Client: The target is a DUF2007 domain-containing protein from a candidate division WOR-3 bacterium: MALKVLYKPKSEIEAITIQSFLESIGIKAFIRSYDLPYFDGIAKMMKAHWGEILVAEEDFEKANEFLKEFLSEKND

The starting antibody Fv, numbered sequentially along each chain, is: VH: QVQLVESGAEVKKPGSSVKVSCKASGGTLYRDYISWVRQAPGQGPEWMGGIVSKHGLIKYAPKFQGRVTITADDFAGTVYMELSSLRSEDTAMYYCAKVPYRKLRIYMDVWGKGTTVTVSS VL: QSVLTQPPSVSAAPGQKVTISCSGSSSEYWLAPLSWYQQLPGTAPKLLIYDGTKRPSGIPDRFSGSKSGTSATLGITGLQTGDEADYYCGTVDASLSTPWVFGGGTKLTVL

Consultant: Every structure and binding outcome here is computed rather than measured.

Client: Is H55Y in the heavy chain, HC, bad news for binding?

Consultant: Neither good nor bad, by prediction. In CDR-H2, tyrosine keeps histidine's packing on target E65, F66 and E69 and its hydrogen bond to E69, and adds a backbone hydrogen bond to target K62. Either polar ring seems to serve, so the starting design remains the incumbent.

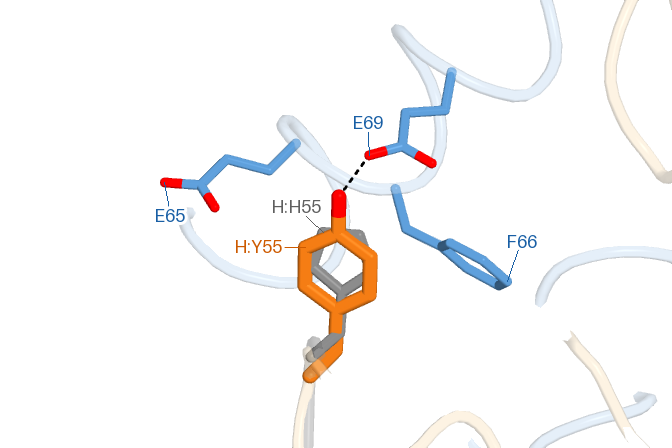
HC H55Y by target E65, F66 and E69, with the old side chain gray, the new one orange and target residues blue. These views use one predicted model apiece and draw its polar contacts as dashes; the description keeps to bonds found in a majority of the models.

Client: Would HC L57K make the binder better?

Consultant: Probably, yes, and it becomes the incumbent. Lysine keeps this CDR-H2 position's packing on target I27 and F66 but leaves I25. Nearby HC H55 trades its contacts with target E69 for hydrogen bonds to E65 and, through backbone, K62. The predicted gain may come from the loop resettling.

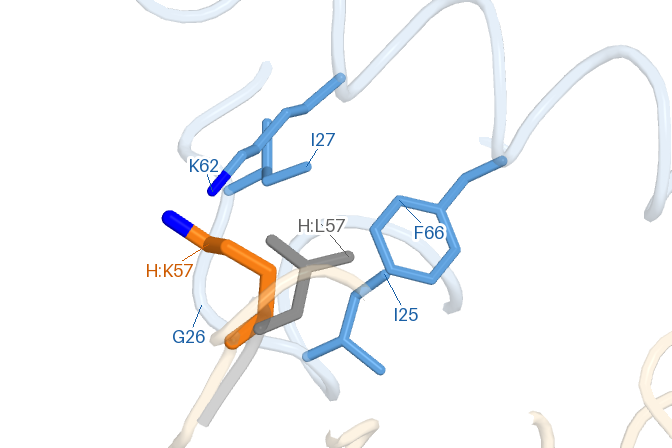
HC L57K with target I25, G26, I27, K62 and F66.

Client: Say whether HC Y33E + Y29D in the light chain, LC, raises binding.

Consultant: It doesn't; predicted binding falls sharply, and no reliable complex emerges. HC Y33 in CDR-H1 normally packs on target F21, S24 and I25 and hydrogen-bonds to S24, while LC Y29 in CDR-L1 rests on target I16. Acids plausibly suit these largely hydrophobic patches poorly, though the pair cannot apportion blame.

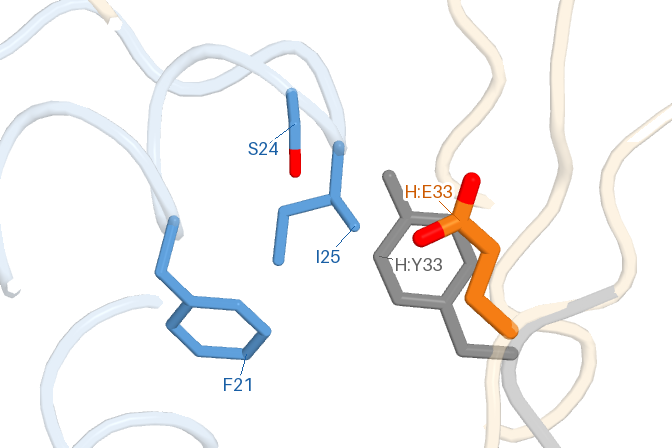
HC Y33E laid onto the incumbent's pose, with target F21, S24 and I25.

Client: Explain what HC R105H + LC P33L does to binding.

Consultant: It enhances predicted binding, and both substitutions carry forward. HC 105 in CDR-H3 only grazes target F70 before and after. In CDR-L1, proline has no lasting contact, whereas leucine packs on target T17, as HC L104 now does too. HC H55 also regains its bond to target E69. Nonpolar cover for T17 may help, but neither substitution is tested alone.

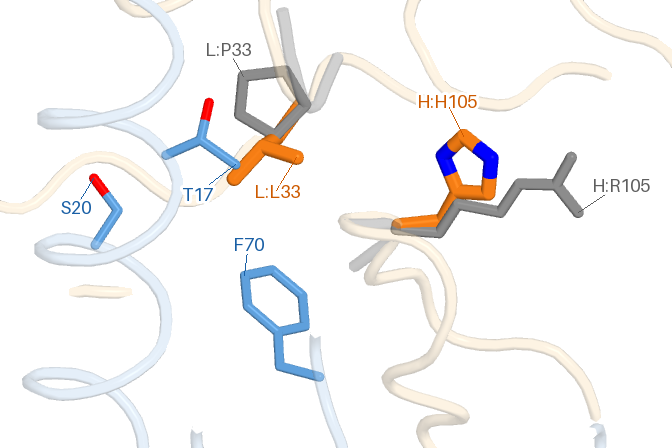
LC P33L and HC R105H with target T17, S20 and F70.

Client: Is the design a worse binder than the incumbent after HC Y33L + HC K103G?

Consultant: Yes, far worse by prediction, with no dependable pose. Leucine is hydrophobic but lacks the hydroxyl for bonding to target S24. Glycine removes the side chain lying against target E73 and may loosen the CDR-H3 backbone that bonds to target F70 and S72. Either could matter.

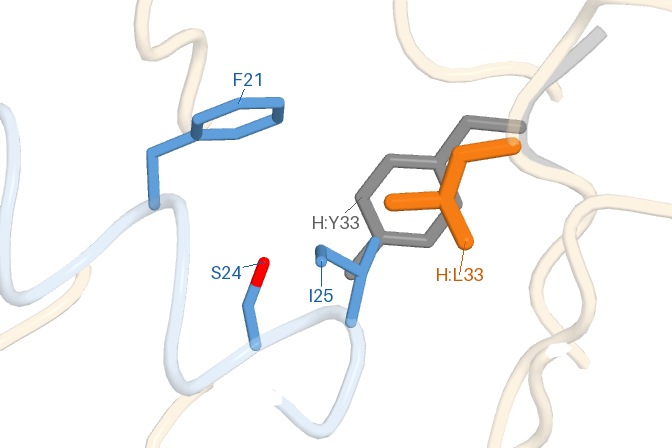
HC Y33L laid onto the incumbent's pose, with target F21, S24 and I25.

Client: What would you expect from HC Y101L + LC D93N?

Consultant: Expect much weaker binding. The CDR-H3 tyrosine packs on target F21, F66, E69 and F70 and hydrogen-bonds to E69. Leucine retains packing only on F21 and E69 and loses that bond, though it gains a backbone bond to F70. LC 93 in CDR-L3 just brushes target S20 either way, so the missing ring is the likelier, unproven, cause.

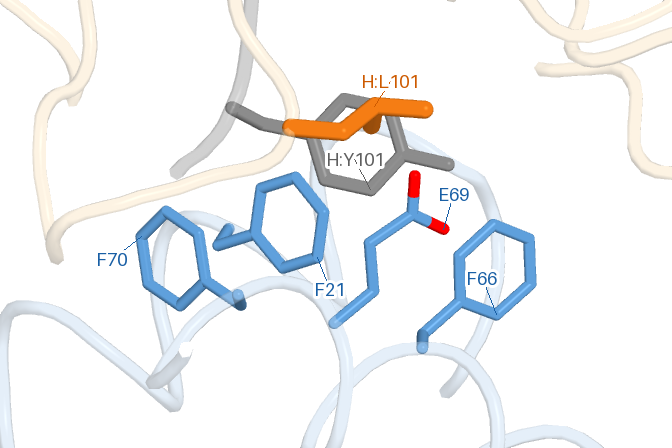
HC Y101L with target F21, F66, E69 and F70.

Client: Is HC P100Y bad news for binding?

Consultant: No, the prediction is good news, and this is the new incumbent. Proline at this CDR-H3 position has no consistent contact, while tyrosine hydrogen-bonds to N75 in the target's tail. That reach, or a backbone freed from proline, may outweigh the packing lost between HC Y101 and target F66 and between HC H55 and target K62.

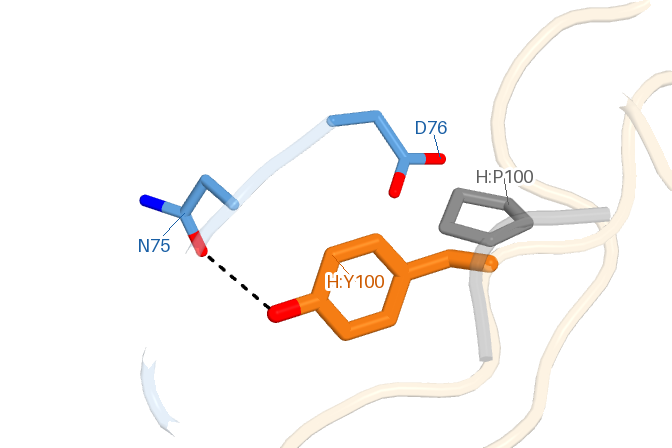
HC P100Y with target N75 and D76.

Client: Would HC G56D improve the binder?

Consultant: Probably not; predicted binding looks unchanged. Glycine in CDR-H2 makes no regular contact, and aspartate only skims target K62, forming no salt bridge despite their opposite charges. HC K103 also loses a hydrogen bond to target N75. The incumbent stays.

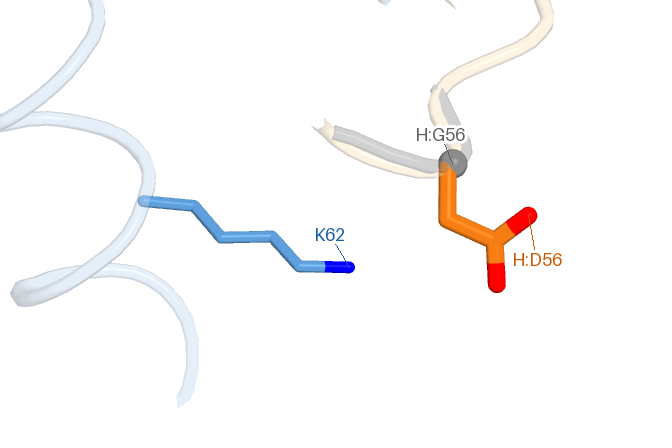
HC G56D with target K62.

Client: Say whether LC D93E raises binding.

Consultant: It doesn't; predicted binding is flat. The longer acid, like the shorter, scarcely meets target S20, suggesting a peripheral position. Packing of HC K57 on target I27 and of LC A94 on S20 drops out without evident cost.

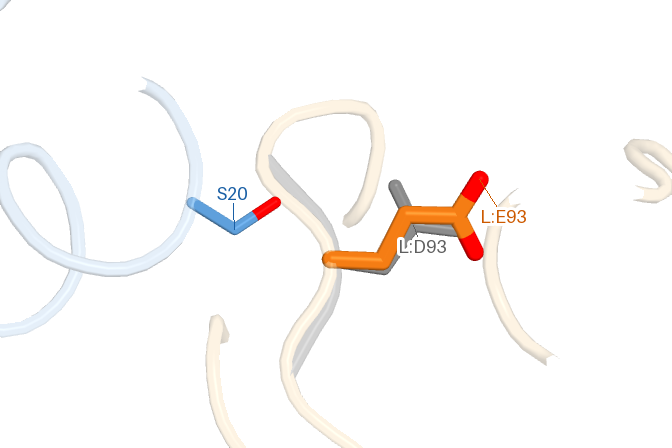
LC D93E with target S20.

Client: What does HC Y101V + LC L33N do to binding?

Consultant: It severely impairs predicted binding. Valine holds only target F21, giving up tyrosine's contacts with E69 and F70. Asparagine merely grazes target T17 and S20, and HC L104 leaves T17 too. Both sites lose packing, so neither takes sole blame.

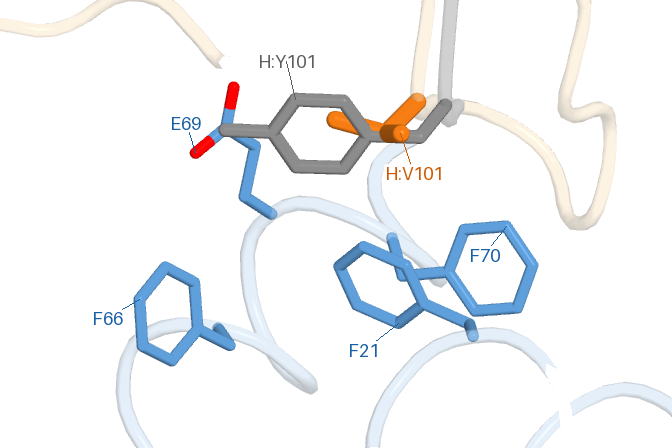
HC Y101V with target F21, F66, E69 and F70.

Client: Does HC G56D + HC I58T bind worse than the incumbent?

Consultant: No, it is predicted to bind about the same. Aspartate again skims target K62. Threonine, also in CDR-H2, brushes target I25 and G26 where isoleucine brushes I25. HC K57 shifts from target I27 to G26 and K62, so this edge appears forgiving.

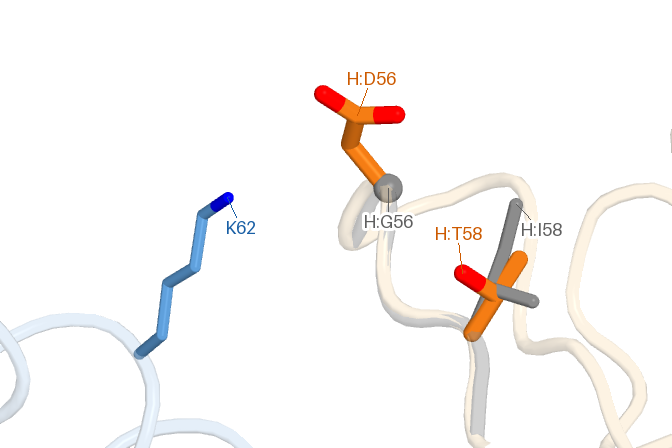
HC G56D and HC I58T with target K62.

Client: What would you expect from HC Y33D?

Consultant: Expect far weaker binding; the model finds no convincing pose. This substitution stands alone, so it shows how much the design depends on this position. A short, charged aspartate presumably cannot cover target F21 and I25 while bonding to S24, as tyrosine does.

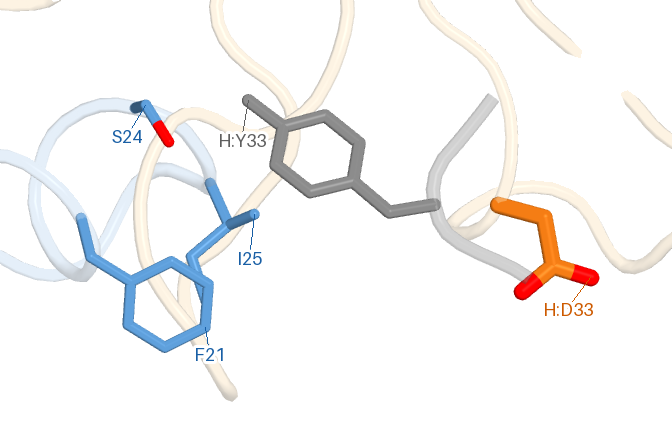
HC Y33D laid onto the incumbent's pose, with target F21, S24 and I25.

Client: Is HC L104Y + LC V92Q bad news?

Consultant: Yes, very bad news for predicted binding. The CDR-H3 leucine nestles among target E14, T17, I18, F70 and L71. Tyrosine adds hydrogen bonds to target Y7 and E14 but abandons T17 and I18. Glutamine in CDR-L3 keeps valine's packing on target S20 and adds a bond to S24. The new bonds may not repay the lost hydrophobic fit, though either substitution could be responsible.

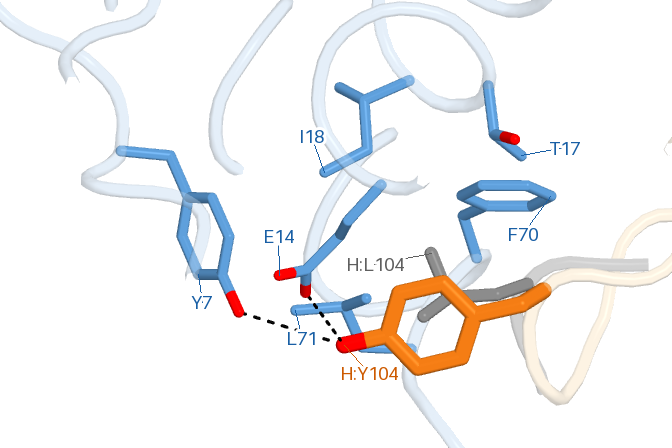
HC L104Y with target Y7, E14, T17, I18, F70 and L71.

Client: Would LC A32K make the binder better?

Consultant: Probably not; it looks unchanged in the predictions. Alanine in CDR-L1 makes no stable contact, while lysine reaches target I13. That extra packing, without a charge partner, apparently adds little.

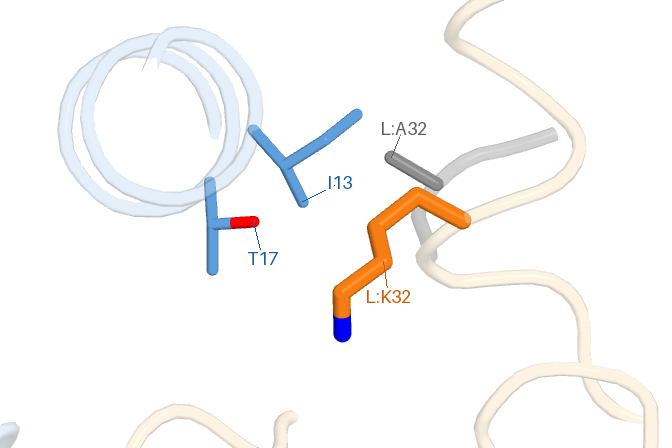
LC A32K with target I13 and T17.

Client: Say whether HC K57A raises binding.

Consultant: It doesn't; computed binding stays level. Alanine keeps target F66 and loses I27, while HC H55 exchanges its bond to target E65 for packing on E69. Lysine's charge and length therefore seem dispensable, and the earlier gain may owe more to removing leucine.

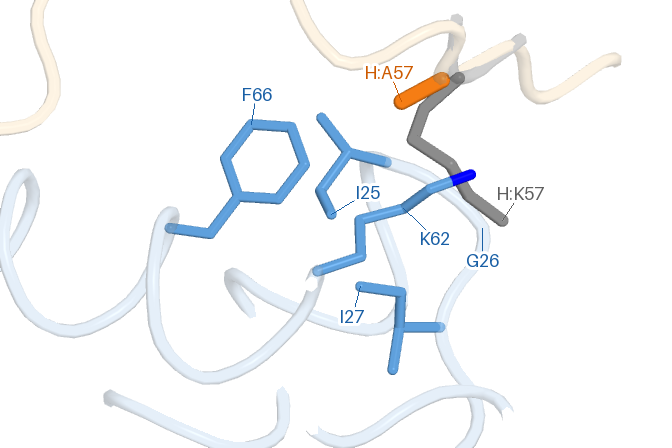
HC K57A with target I25, G26, I27, K62 and F66.

Client: Explain what HC K57A + HC I58T does.

Consultant: It leaves predicted binding essentially unchanged. Alanine again keeps only target F66, threonine lightly touches target I25 and G26, and HC H55 picks up packing on target K62. Both smaller side chains are tolerated, but the incumbent stands.

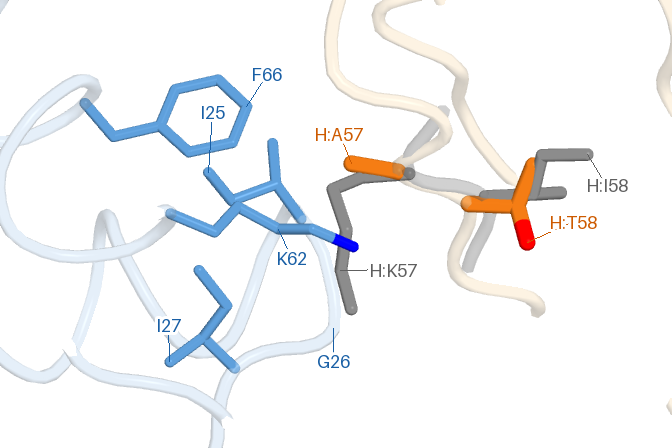
HC K57A and HC I58T with target I25, G26, I27, K62 and F66.

Client: Is the design a worse binder after HC R102S?

Consultant: Yes, it is predicted to bind worse. The CDR-H3 arginine packs on target E69, whereas serine hydrogen-bonds to the backbone of target S72. HC K103 loses its bond to target N75, but that also happens harmlessly with HC G56D. More plausibly, a long, positive side chain suits this acidic stretch.

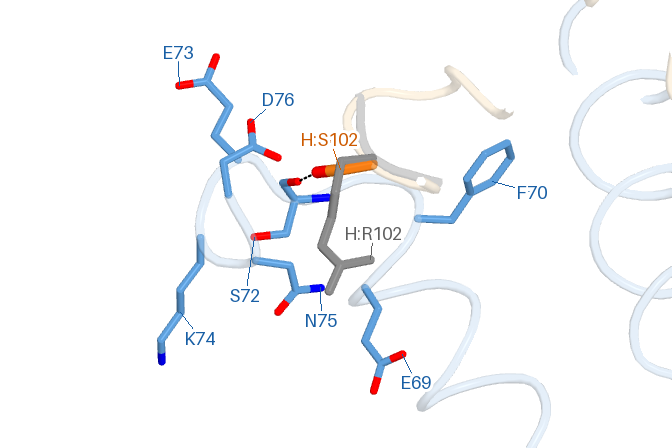
HC R102S with target E69, F70 and S72 through D76.

Client: What would you expect from HC I106L?

Consultant: Expect roughly unchanged binding. Both isomers pack on target F21 from CDR-H3, so the exact branching seems unimportant.

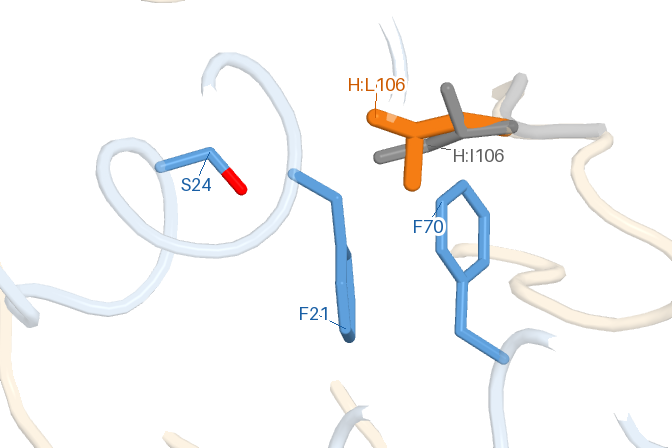
HC I106L with target F21, S24 and F70.

Client: Which design is best overall?

Consultant: The incumbent carrying HC L57K + HC P100Y + HC R105H + LC P33L, predicted to bind far better than the start, with a confidently modelled interface: VH: QVQLVESGAEVKKPGSSVKVSCKASGGTLYRDYISWVRQAPGQGPEWMGGIVSKHGKIKYAPKFQGRVTITADDFAGTVYMELSSLRSEDTAMYYCAKVYYRKLHIYMDVWGKGTTVTVSS VL: QSVLTQPPSVSAAPGQKVTISCSGSSSEYWLALLSWYQQLPGTAPKLLIYDGTKRPSGIPDRFSGSKSGTSATLGITGLQTGDEADYYCGTVDASLSTPWVFGGGTKLTVL

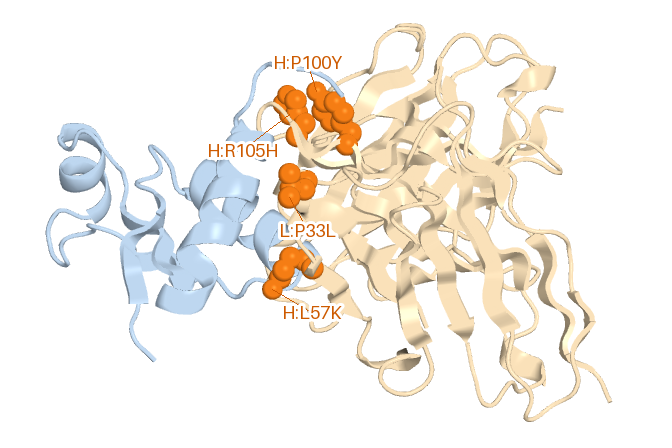
The final complex, target pale blue and binder pale orange, with side chains that differ from the start as orange spheres.

Client: What does this target want from a binder?

Consultant: The predictions favor covering its hydrophobic helical face with rings that also make hydrogen bonds: HC Y33 over target F21, S24 and I25, and HC Y101 over target F21, E69 and F70. HC Y33 has the firmest evidence, since HC Y101 changes only in pairs. Also from paired substitutions, they favor leucine at HC 104, beside target I18, F70 and L71, and at LC 33, on target T17.

Toward the target's tail, they favor HC Y100 reaching N75 and HC R102 against E69, with the backbone of HC 103 and 104 bonding to F70. There is latitude at HC 55 to 58, HC 106, LC 32 and LC 93, although lysine beats leucine at HC 57.

They argue against acids on the hydrophobic face, shrinking the central tyrosines or HC R102, and trading snug nonpolar packing for extra hydrogen bonds.